The surface this binder covers on snaclec stejaggregin-B subunit beta-2, a venom protein of Trimeresurus stejnegeri, is built from strands bordered by loops and helical segments. It mixes aromatic and aliphatic side chains with polar and charged ones.

The target's sequence is: DWPSDWSSYDLYCYRVFQEKKNWEDAEKFCTQQHTDSHLVSFDSSEEADFVASKTFPVLNYDLVWIGLGSVWNACKLQWSDGTELKYNAWSAESECITSKSIDNQWFTRSCSQTYPFVCKFQA

The starting design, a 67-residue minibinder, is: MPKNVIEESDTFAVLRMKDEDGNPVLVLFSKKKNKIIAIMAESGDYFVLSDGSVLSKEEVKKIFEED

Computed backbone of the complex, before any changes:
Amino acid sequence: DWPSDWSSYDLYCYRVFQEKKNWEDAEKFCTQQHTDSHLVSFDSSEEADFVASKTFPVLNYDLVWIGLGSVWNACKLQWSDGTELKYNAWSAESECITSKSIDNQWFTRSCSQTYPFVCKFQA
Amino acid sequence: MPKNVIEESDTFAVLRMKDEDGNPVLVLFSKKKNKIIAIMAESGDYFVLSDGSVLSKEEVKKIFEED
């Protein structure tokens, strides 16, 4: 009950995309691929291992974006003093989370850097 | 839960990972905002936000208690 080119684990479907995008564009791309699709999230070590089994053959040791991080794209923090300077510096320096394809070690990386990614939706 | 999750509440999590230089760090993640709000050296007593400002463990504890 899932599209071709997607892999299933439990109640979810996953797809690796090798085209490198910054985090926000990758998340947006995921939401355009299927209803309720987002950058991958992991509920268990077993799920993470499954996803790594799909990313390692094509990405080897590369990092991939995961859905932990600044999915914060529609809301902005509003400061009582009206300044946006700290918020702009925060956005420019925002850290997002990647997972290494072979061993699921997580690394922070600037959200503006580009990496391949994995989309996930619930079937 | 994944082994990278050290502590978790309904609204926050402490995550173990490495920074770009490979140094072990703990990350304070807001589930409500769905974003990293602080980063701490694993051996340290304070979190460093991405803008360079810091939160003490006491300030982080208050965040969890207000959850």
């Amino acid at each position: 009950d899932w599209p071709s080119d997607w892999s299933s684990y439990d109640l979810y479907c996953y797809r690796v995309f090798q085209e490198k995008k910054n985090w926000e564009d990758a998340e947006k791309f995921c939401t355009q691929q299927h209803t309720d699709s987002h950058l991958v999230s992991f509920d268990s070590s077993e799920e993470a291992d499954f996803v790594a089994s799909k990313t390692f053959p094509v990405l080897n040791y590369d990092l991939v974006w995961i859905g932990l991080g600044s999915v914060w794209n529609a809301c902005k923090l509003q400061w009582s003093d009206g300044t946006e300077l700290k918020y702009n510096a925060w956005s420019a320096e925002s850290e997002c989370i990647t997972s290494k394809s072979i061993d699921n070690q997580w690394f922070t990386r600037s959200c503006s850097q580009t990496y391949p990614f994995v989309c996930k939706f619930q079937a | 839960m994944p082994k990278n999750v050290i502590e978790e509440s309904d609204t926050f999590a402490v995550l173990r990972m490495k920074d770009e230089d490979g140094n072990p760090v703990l990350v304070l993640f807001s589930k409500k905002k769905n974003k990293i709000i602080a980063i701490m050296a694993e051996s340290g007593d304070y979190f460093v936000l991405s803008d360079g400002s810091v939160l003490s463990k006491e300030e982080v504890k208050k965040i969890f208690e207000e959850d």

Every structure and binding effect described here comes from computation, and none from experiment. Each variant carries substitutions in the binder and is compared with the template, the best design so far.

Is complex formation favoured or disfavoured by Lys35Ser, Ile39Lys and Ser43Asp? Favoured, the prediction says, and this variant becomes the template. The starting design has no reliable placement on the target, whereas the binder's fourth strand now settles against it: Ser35 rests on target Val71, and Lys39 forms a salt bridge with target Glu95, which isoleucine could not do. Asp43, in a loop, makes no lasting contact. The charge pair is a plausible contributor, but the three effects cannot be separated.

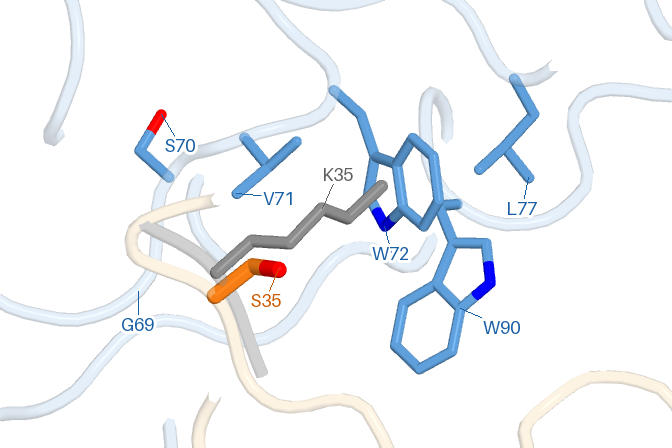
Lys35Ser near target Ser70, Val71 and Trp72, with the old side chain gray, the new one orange and target residues blue. Throughout, dashed lines are the polar contacts of just the one model drawn; the text goes by what most predictions agree on, which may be fewer bonds.

Do Asp10Lys and Lys18Tyr weaken binding? No, predicted binding looks unaffected, and the template stays. Loop position 10 has no steady partner with either charge. On the second strand, Tyr18 lies against target Gln105 and Phe107 as lysine does, and keeps the backbone hydrogen bonds to target Trp106 and Thr108. Elsewhere, binder Ile36 loses its packing against target Glu95.

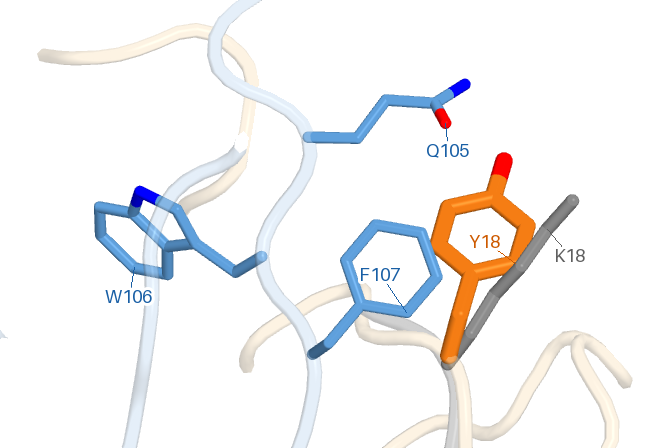
Lys18Tyr beside target Gln105, Trp106 and Phe107.

Suppose you are considering ordering the Lys33Glu, Ile36Arg and Lys39Leu variant: does it bind better or worse than the template? Far worse, by prediction, with no dependable pose. In the template, Lys33 has no steady partner, Ile36 packs against target Glu95 and Ile97, and Lys39 pairs with that same glutamate. Removing the salt bridge while putting a charge at a packing position probably undermines the fourth strand's hold.

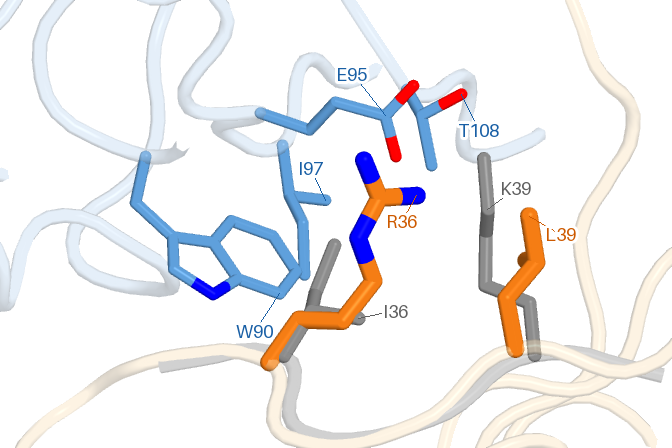
Ile36Arg and Lys39Leu laid onto the template's pose, near target Glu95 and Ile97.

Are Pro2Lys, Lys3Tyr and Ser35Asp deleterious to binding? Yes, severely so in the model, which can no longer place the binder reliably. The template's Pro2 sits on target Phe42, Lys3 hydrogen-bonds with target Ser45 and Asp103, and Ser35 touches target Val71. Lost proline packing or a carboxylate beside valine could each be costly.

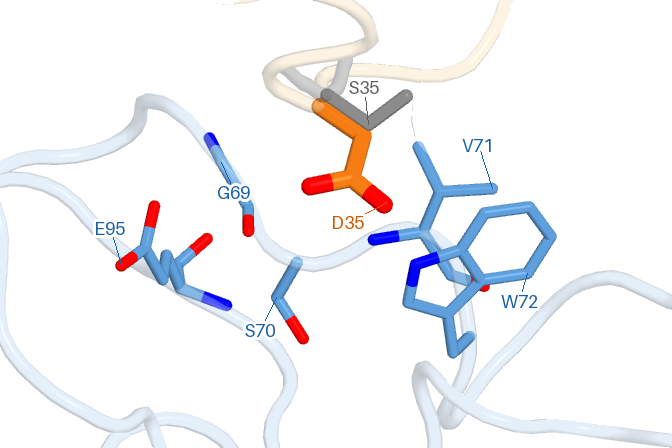
Ser35Asp laid onto the template's pose, near target Val71 and Glu95.

Does Phe29Trp favour or disfavour complex formation? Neither, as computed, so phenylalanine stays. Both rings reach from the third strand to target Leu68 and Ile97, and tryptophan also meets target Gly69. Binder Asn34 trades a hydrogen bond to target Gly67 for one to Gly69, while binder Met17 and Ile36 lose packing against target Phe107 and Glu95, respectively. The larger ring seems to rearrange contacts without net gain.

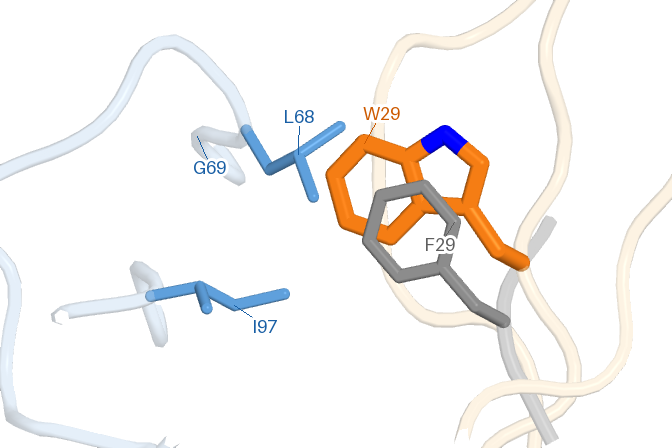
Phe29Trp beside target Leu68, Gly69 and Ile97.

Do Glu20Ile, Ser35Lys and Ser50Pro weaken binding? Yes, they are predicted to, and the pose becomes uncertain. The template's Glu20 lies against target Arg109 and hydrogen-bonds to target Gln113, while Ser35 and Ser50 touch target Val71 and Trp90, respectively. Isoleucine's side chain cannot hydrogen-bond, lysine adds length and charge, and proline constrains a loop. Any of these might matter.

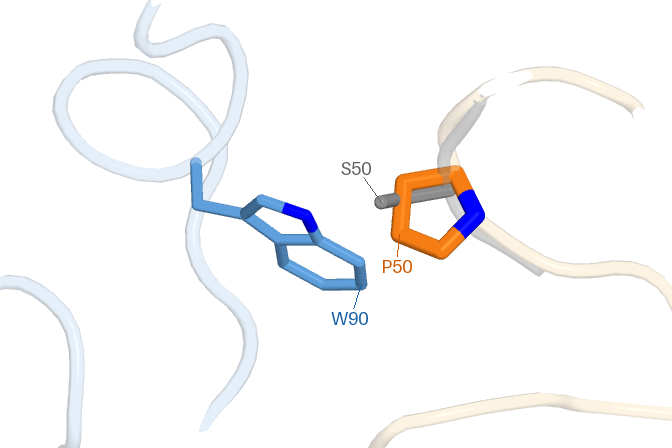
Ser50Pro laid onto the template's pose, near target Trp90.

Would a variant with Arg16Gly, Asp19Ser and Glu20Phe bind better or worse than the template? Worse; expected binding drops sharply, and no clear pose emerges. In the template, Arg16 only grazes target Trp106, and Asp19 skims target Phe107, Thr108 and Arg109. Glycine may nevertheless loosen the second strand, and phenylalanine cannot replace Glu20's hydrogen bond to target Gln113.

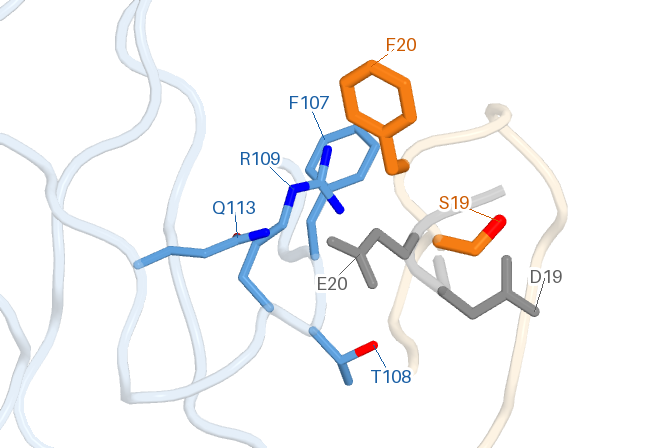
Glu20Phe and Asp19Ser laid onto the template's pose, near target Arg109 and Gln113.

Is the combination of Met17Phe, Lys33Pro and Asn34Gln deleterious? Yes, the predicted loss is large, leaving no settled pose. The template's Met17 nestles among target Ile97, Trp106, Phe107 and Thr108, and Asn34 hydrogen-bonds to the target backbone at Gly67, Gly69 and Ser70. A rigid ring may fit poorly where methionine can bend, while proline and the longer glutamine may disturb the start of the fourth strand.

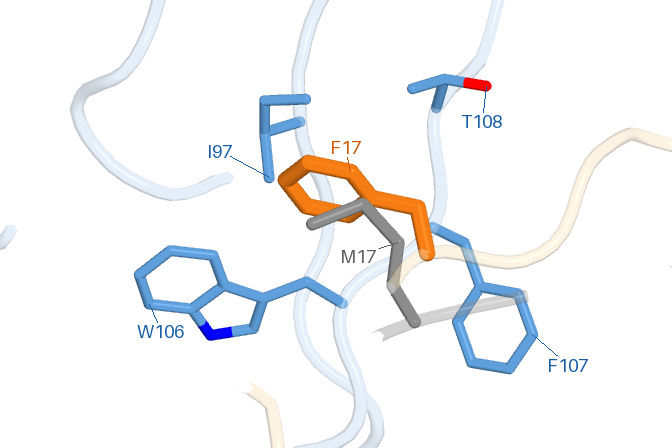
Met17Phe among target Ile97, Trp106, Phe107 and Thr108.

Is complex formation favoured or disfavoured by Glu20Gln? Neither; the prediction is about the same, and Glu20 stays. Glutamine still lies against target Arg109 but lacks the hydrogen bond to target Gln113, and binder Leu49 gains contact with target Trp79. Neither the charge nor that bond appears essential at this loop position.

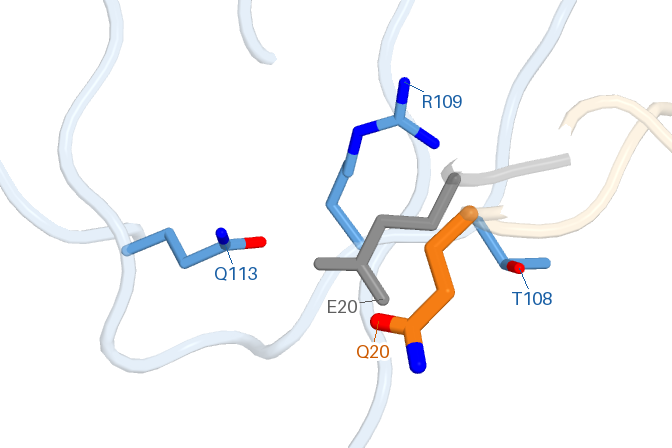
Glu20Gln beside target Thr108, Arg109 and Gln113.

Do Met1Lys and Lys18Tyr weaken binding? No, they strengthen it in the model, and both enter the template. Met1's backbone hydrogen bond to target Ser45 gives way to glancing contact between Lys1 and target Asp43, Ser44 and Ser45. Tyr18 keeps its position's packing and backbone pairing and adds a hydrogen bond to target Gln105. Since Lys18Tyr brings no gain alongside Asp10Lys, Lys1 may contribute, though neither substitution is tested alone.

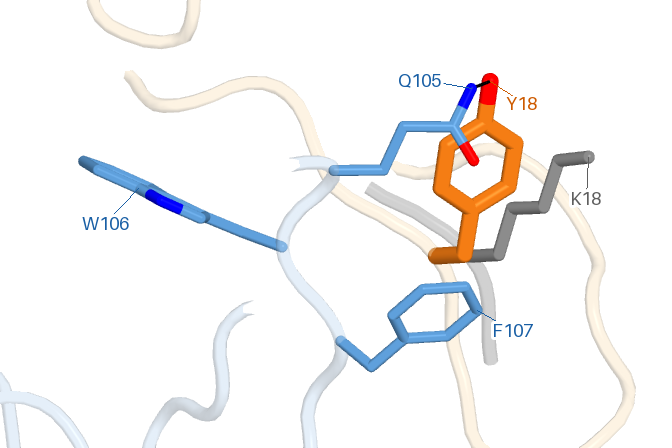
Lys18Tyr with target Gln105, Trp106 and Phe107.

If you ordered the Lys1Glu and Leu15Lys variant, should you expect better or worse binding? Much worse, according to the prediction, which finds no convincing pose. The template's Leu15, on the second strand, packs against target Trp106, so lysine puts a charge into a hydrophobic contact. Glu1 might also be repelled by target Asp43.

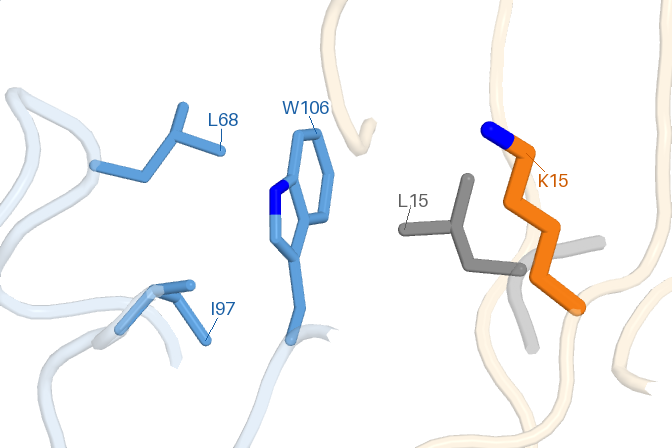
Leu15Lys near target Leu68, Ile97 and Trp106.

Is Ser35Arg deleterious to binding? No; it is predicted to be highly advantageous, and it joins the template. Where serine now touches target Ser70, arginine reaches target Trp23, Cys96 and Cys111. Its long chain and flat guanidinium group plausibly suit this aromatic and sulfur-containing patch. The pose shifts, bringing binder Val5, Leu15 and Asn34 against target Trp106, Ile97 and Trp23, respectively. In exchange, Asn34 loses its backbone bond to target Ser70, and Ile36 leaves target Ile97.

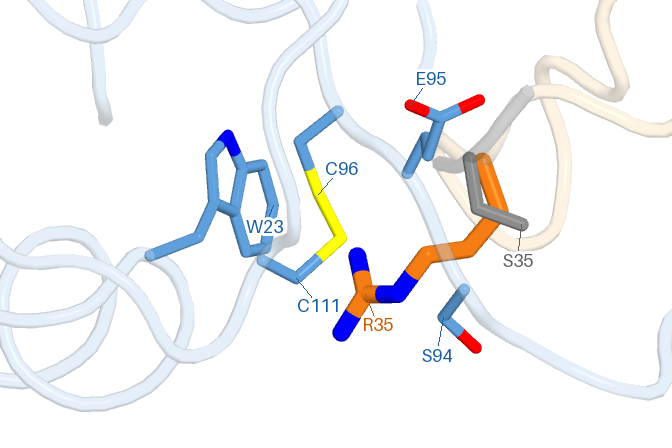
Ser35Arg near target Trp23, Cys96 and Cys111, with the old binder laid onto the new pose.

Do Met17Ile and Lys62Arg favour or disfavour the complex? They strongly disfavour it, as modelled. Ile17 touches the same four target residues as methionine, and position 62, in the helix, has no steady partner either way. The binder shifts, however: its Lys39 and Ser50 meet target Trp72, while Val5 leaves target Trp106, and Leu15 and Phe29 leave target Ile97. Isoleucine's branching near the backbone may spoil the surrounding hydrophobic fit.

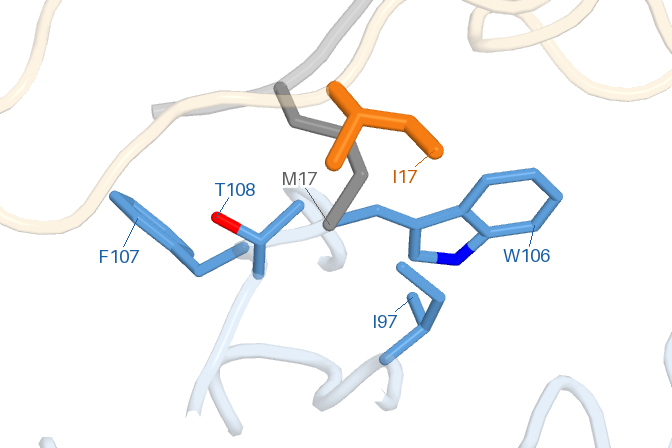
Met17Ile among target Ile97, Trp106, Phe107 and Thr108.

Does Lys33Glu weaken binding? Yes, predicted binding falls steeply. Although unpartnered in an earlier template, this loop lysine now forms a salt bridge with target Glu84. Glutamate makes no steady contact, probably because like charges repel. The pose shifts, and binder Val5, Leu15 and Asn34 lose the packing gained with Arg35.

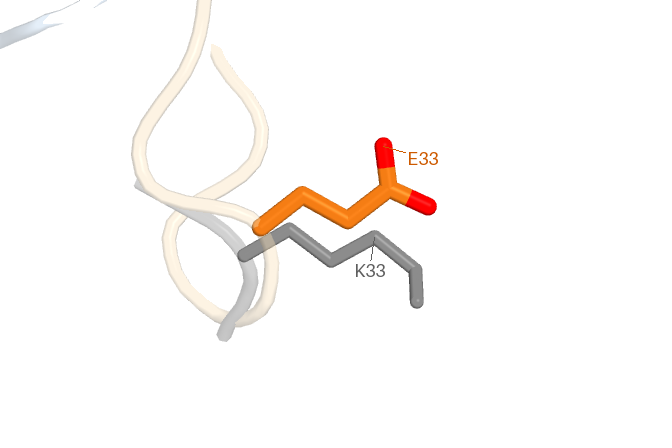
Lys33Glu with the old binder laid onto the new pose and no target residue near enough to draw.

Would Met17Ile, ordered on its own, bind better or worse than the template? Far worse in the prediction, with no trustworthy pose. This isolates the cost of replacing methionine among target Ile97, Trp106, Phe107 and Thr108. Both side chains are hydrophobic, so reach and flexibility are the likely difference.

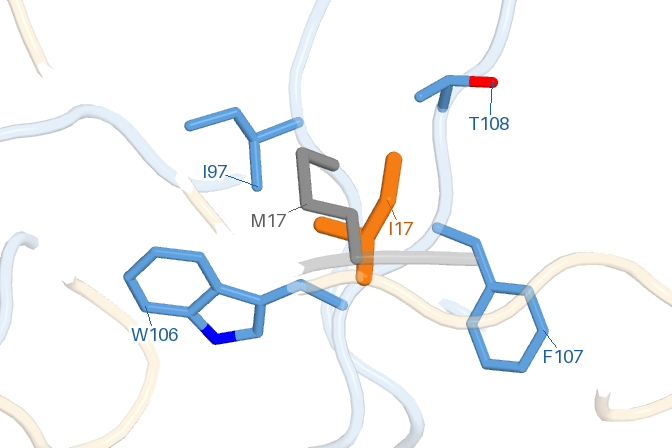
Met17Ile laid onto the template's pose, near target Ile97, Trp106, Phe107 and Thr108.

Is Met17Ile deleterious when paired with Leu26Tyr? Yes, the computed penalty is again large. Ile17 keeps the same four target neighbours, but the binder adopts a different pose. Position 26, on the third strand, has no steady target contact as leucine or tyrosine, and the substitution offers no rescue.

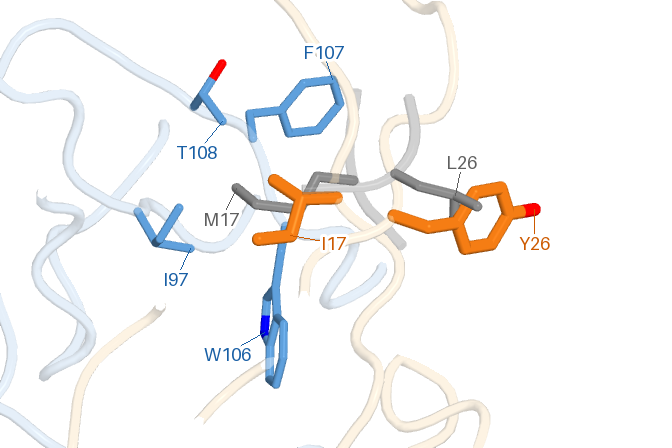
Met17Ile and Leu26Tyr with target Ile97, Trp106, Phe107 and Thr108.

Is complex formation favoured or disfavoured by Lys1Leu? Heavily disfavoured, by prediction. Either residue only brushes target Asp43, Ser44 and Ser45, so local contacts do not explain the result, although attraction to the aspartate may be lost. The pose shifts, separating binder Leu15 from target Ile97, and Arg35 from target Trp23 and Cys96.

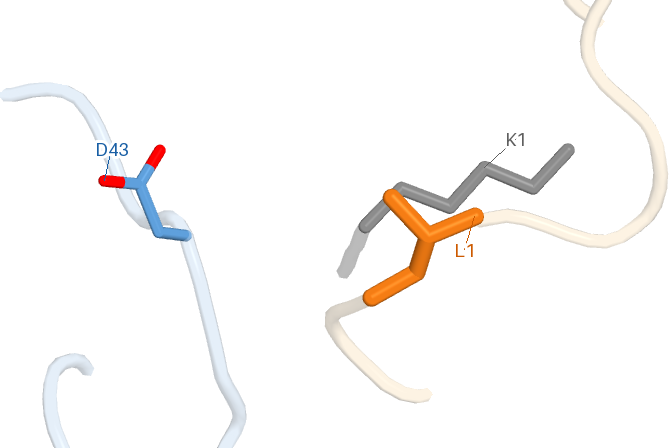
Lys1Leu near target Asp43.

Do Lys31Met and Arg35Lys weaken binding? Yes, modelled binding is much weaker. Loop position 31 exchanges target Ser70 for Trp72. Lys35 merely grazes target Ser94, giving up arginine's packing against target Trp23, Cys96 and Cys111. Binder Leu15 also leaves target Ile97, and Asn34 loses a hydrogen bond to the backbone of target Leu68. Positive charge alone seems insufficient at position 35, though Met31 may share the blame.

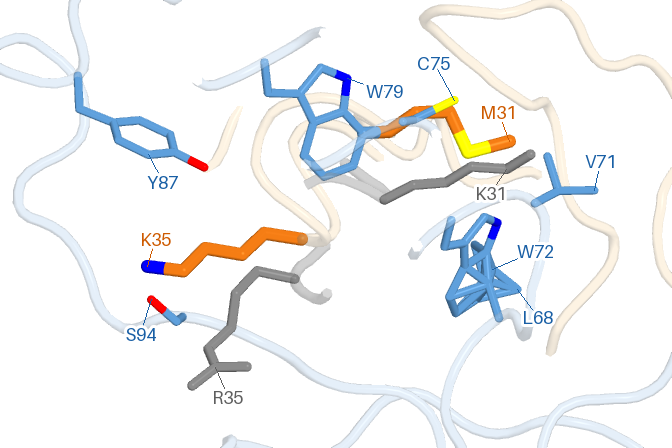
Arg35Lys and Lys31Met with target residues including Leu68, Trp72 and Ser94.

The best design overall is the template established by Ser35Arg. It differs from the start by Met1Lys, Lys18Tyr, Lys35Arg, Ile39Lys and Ser43Asp, and is predicted to bind far better, with a confidently modelled interface.

Its sequence is: KPKNVIEESDTFAVLRMYDEDGNPVLVLFSKKKNRIIAKMAEDGDYFVLSDGSVLSKEEVKKIFEED

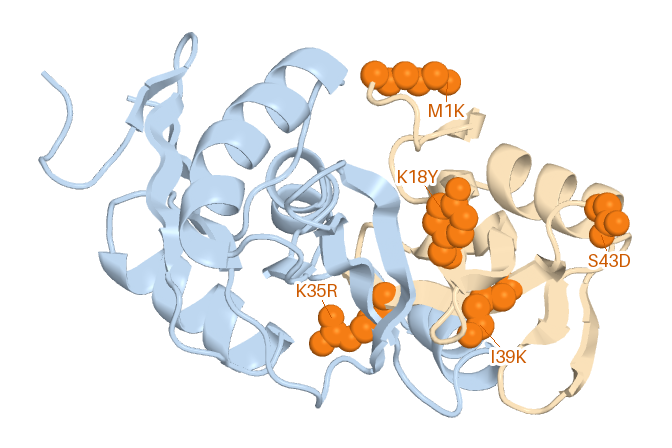
The final complex, with the target pale blue, the binder pale orange and side chains that differ from the start as orange spheres.

For this target, the predictions favour a binder that pairs backbone to backbone, through Tyr18 with target Trp106 and Thr108 and through Ile36 with target Glu95. They favour hydrophobic cover over target Leu68, Ile97, Trp106 and Phe107, supplied by binder Val5, Leu15, Met17 and Phe29. Position 17 does best with flexible, unbranched methionine, whereas position 29 accepts either aromatic ring tried, and position 20 accepts glutamate or glutamine.

Around that centre, they favour arginine at binder position 35 against target Trp23, Cys96 and Cys111, lysines at 33 and 39 opposite target Glu84 and Glu95, and lysine at position 1. The clearest substitutions to avoid are Met17Ile, Lys33Glu and Lys1Leu, each predicted to be very costly alone. Charges at binder positions 15 and 36, and lysine or aspartate at 35, also look unfavourable, though that evidence comes only from combined substitutions.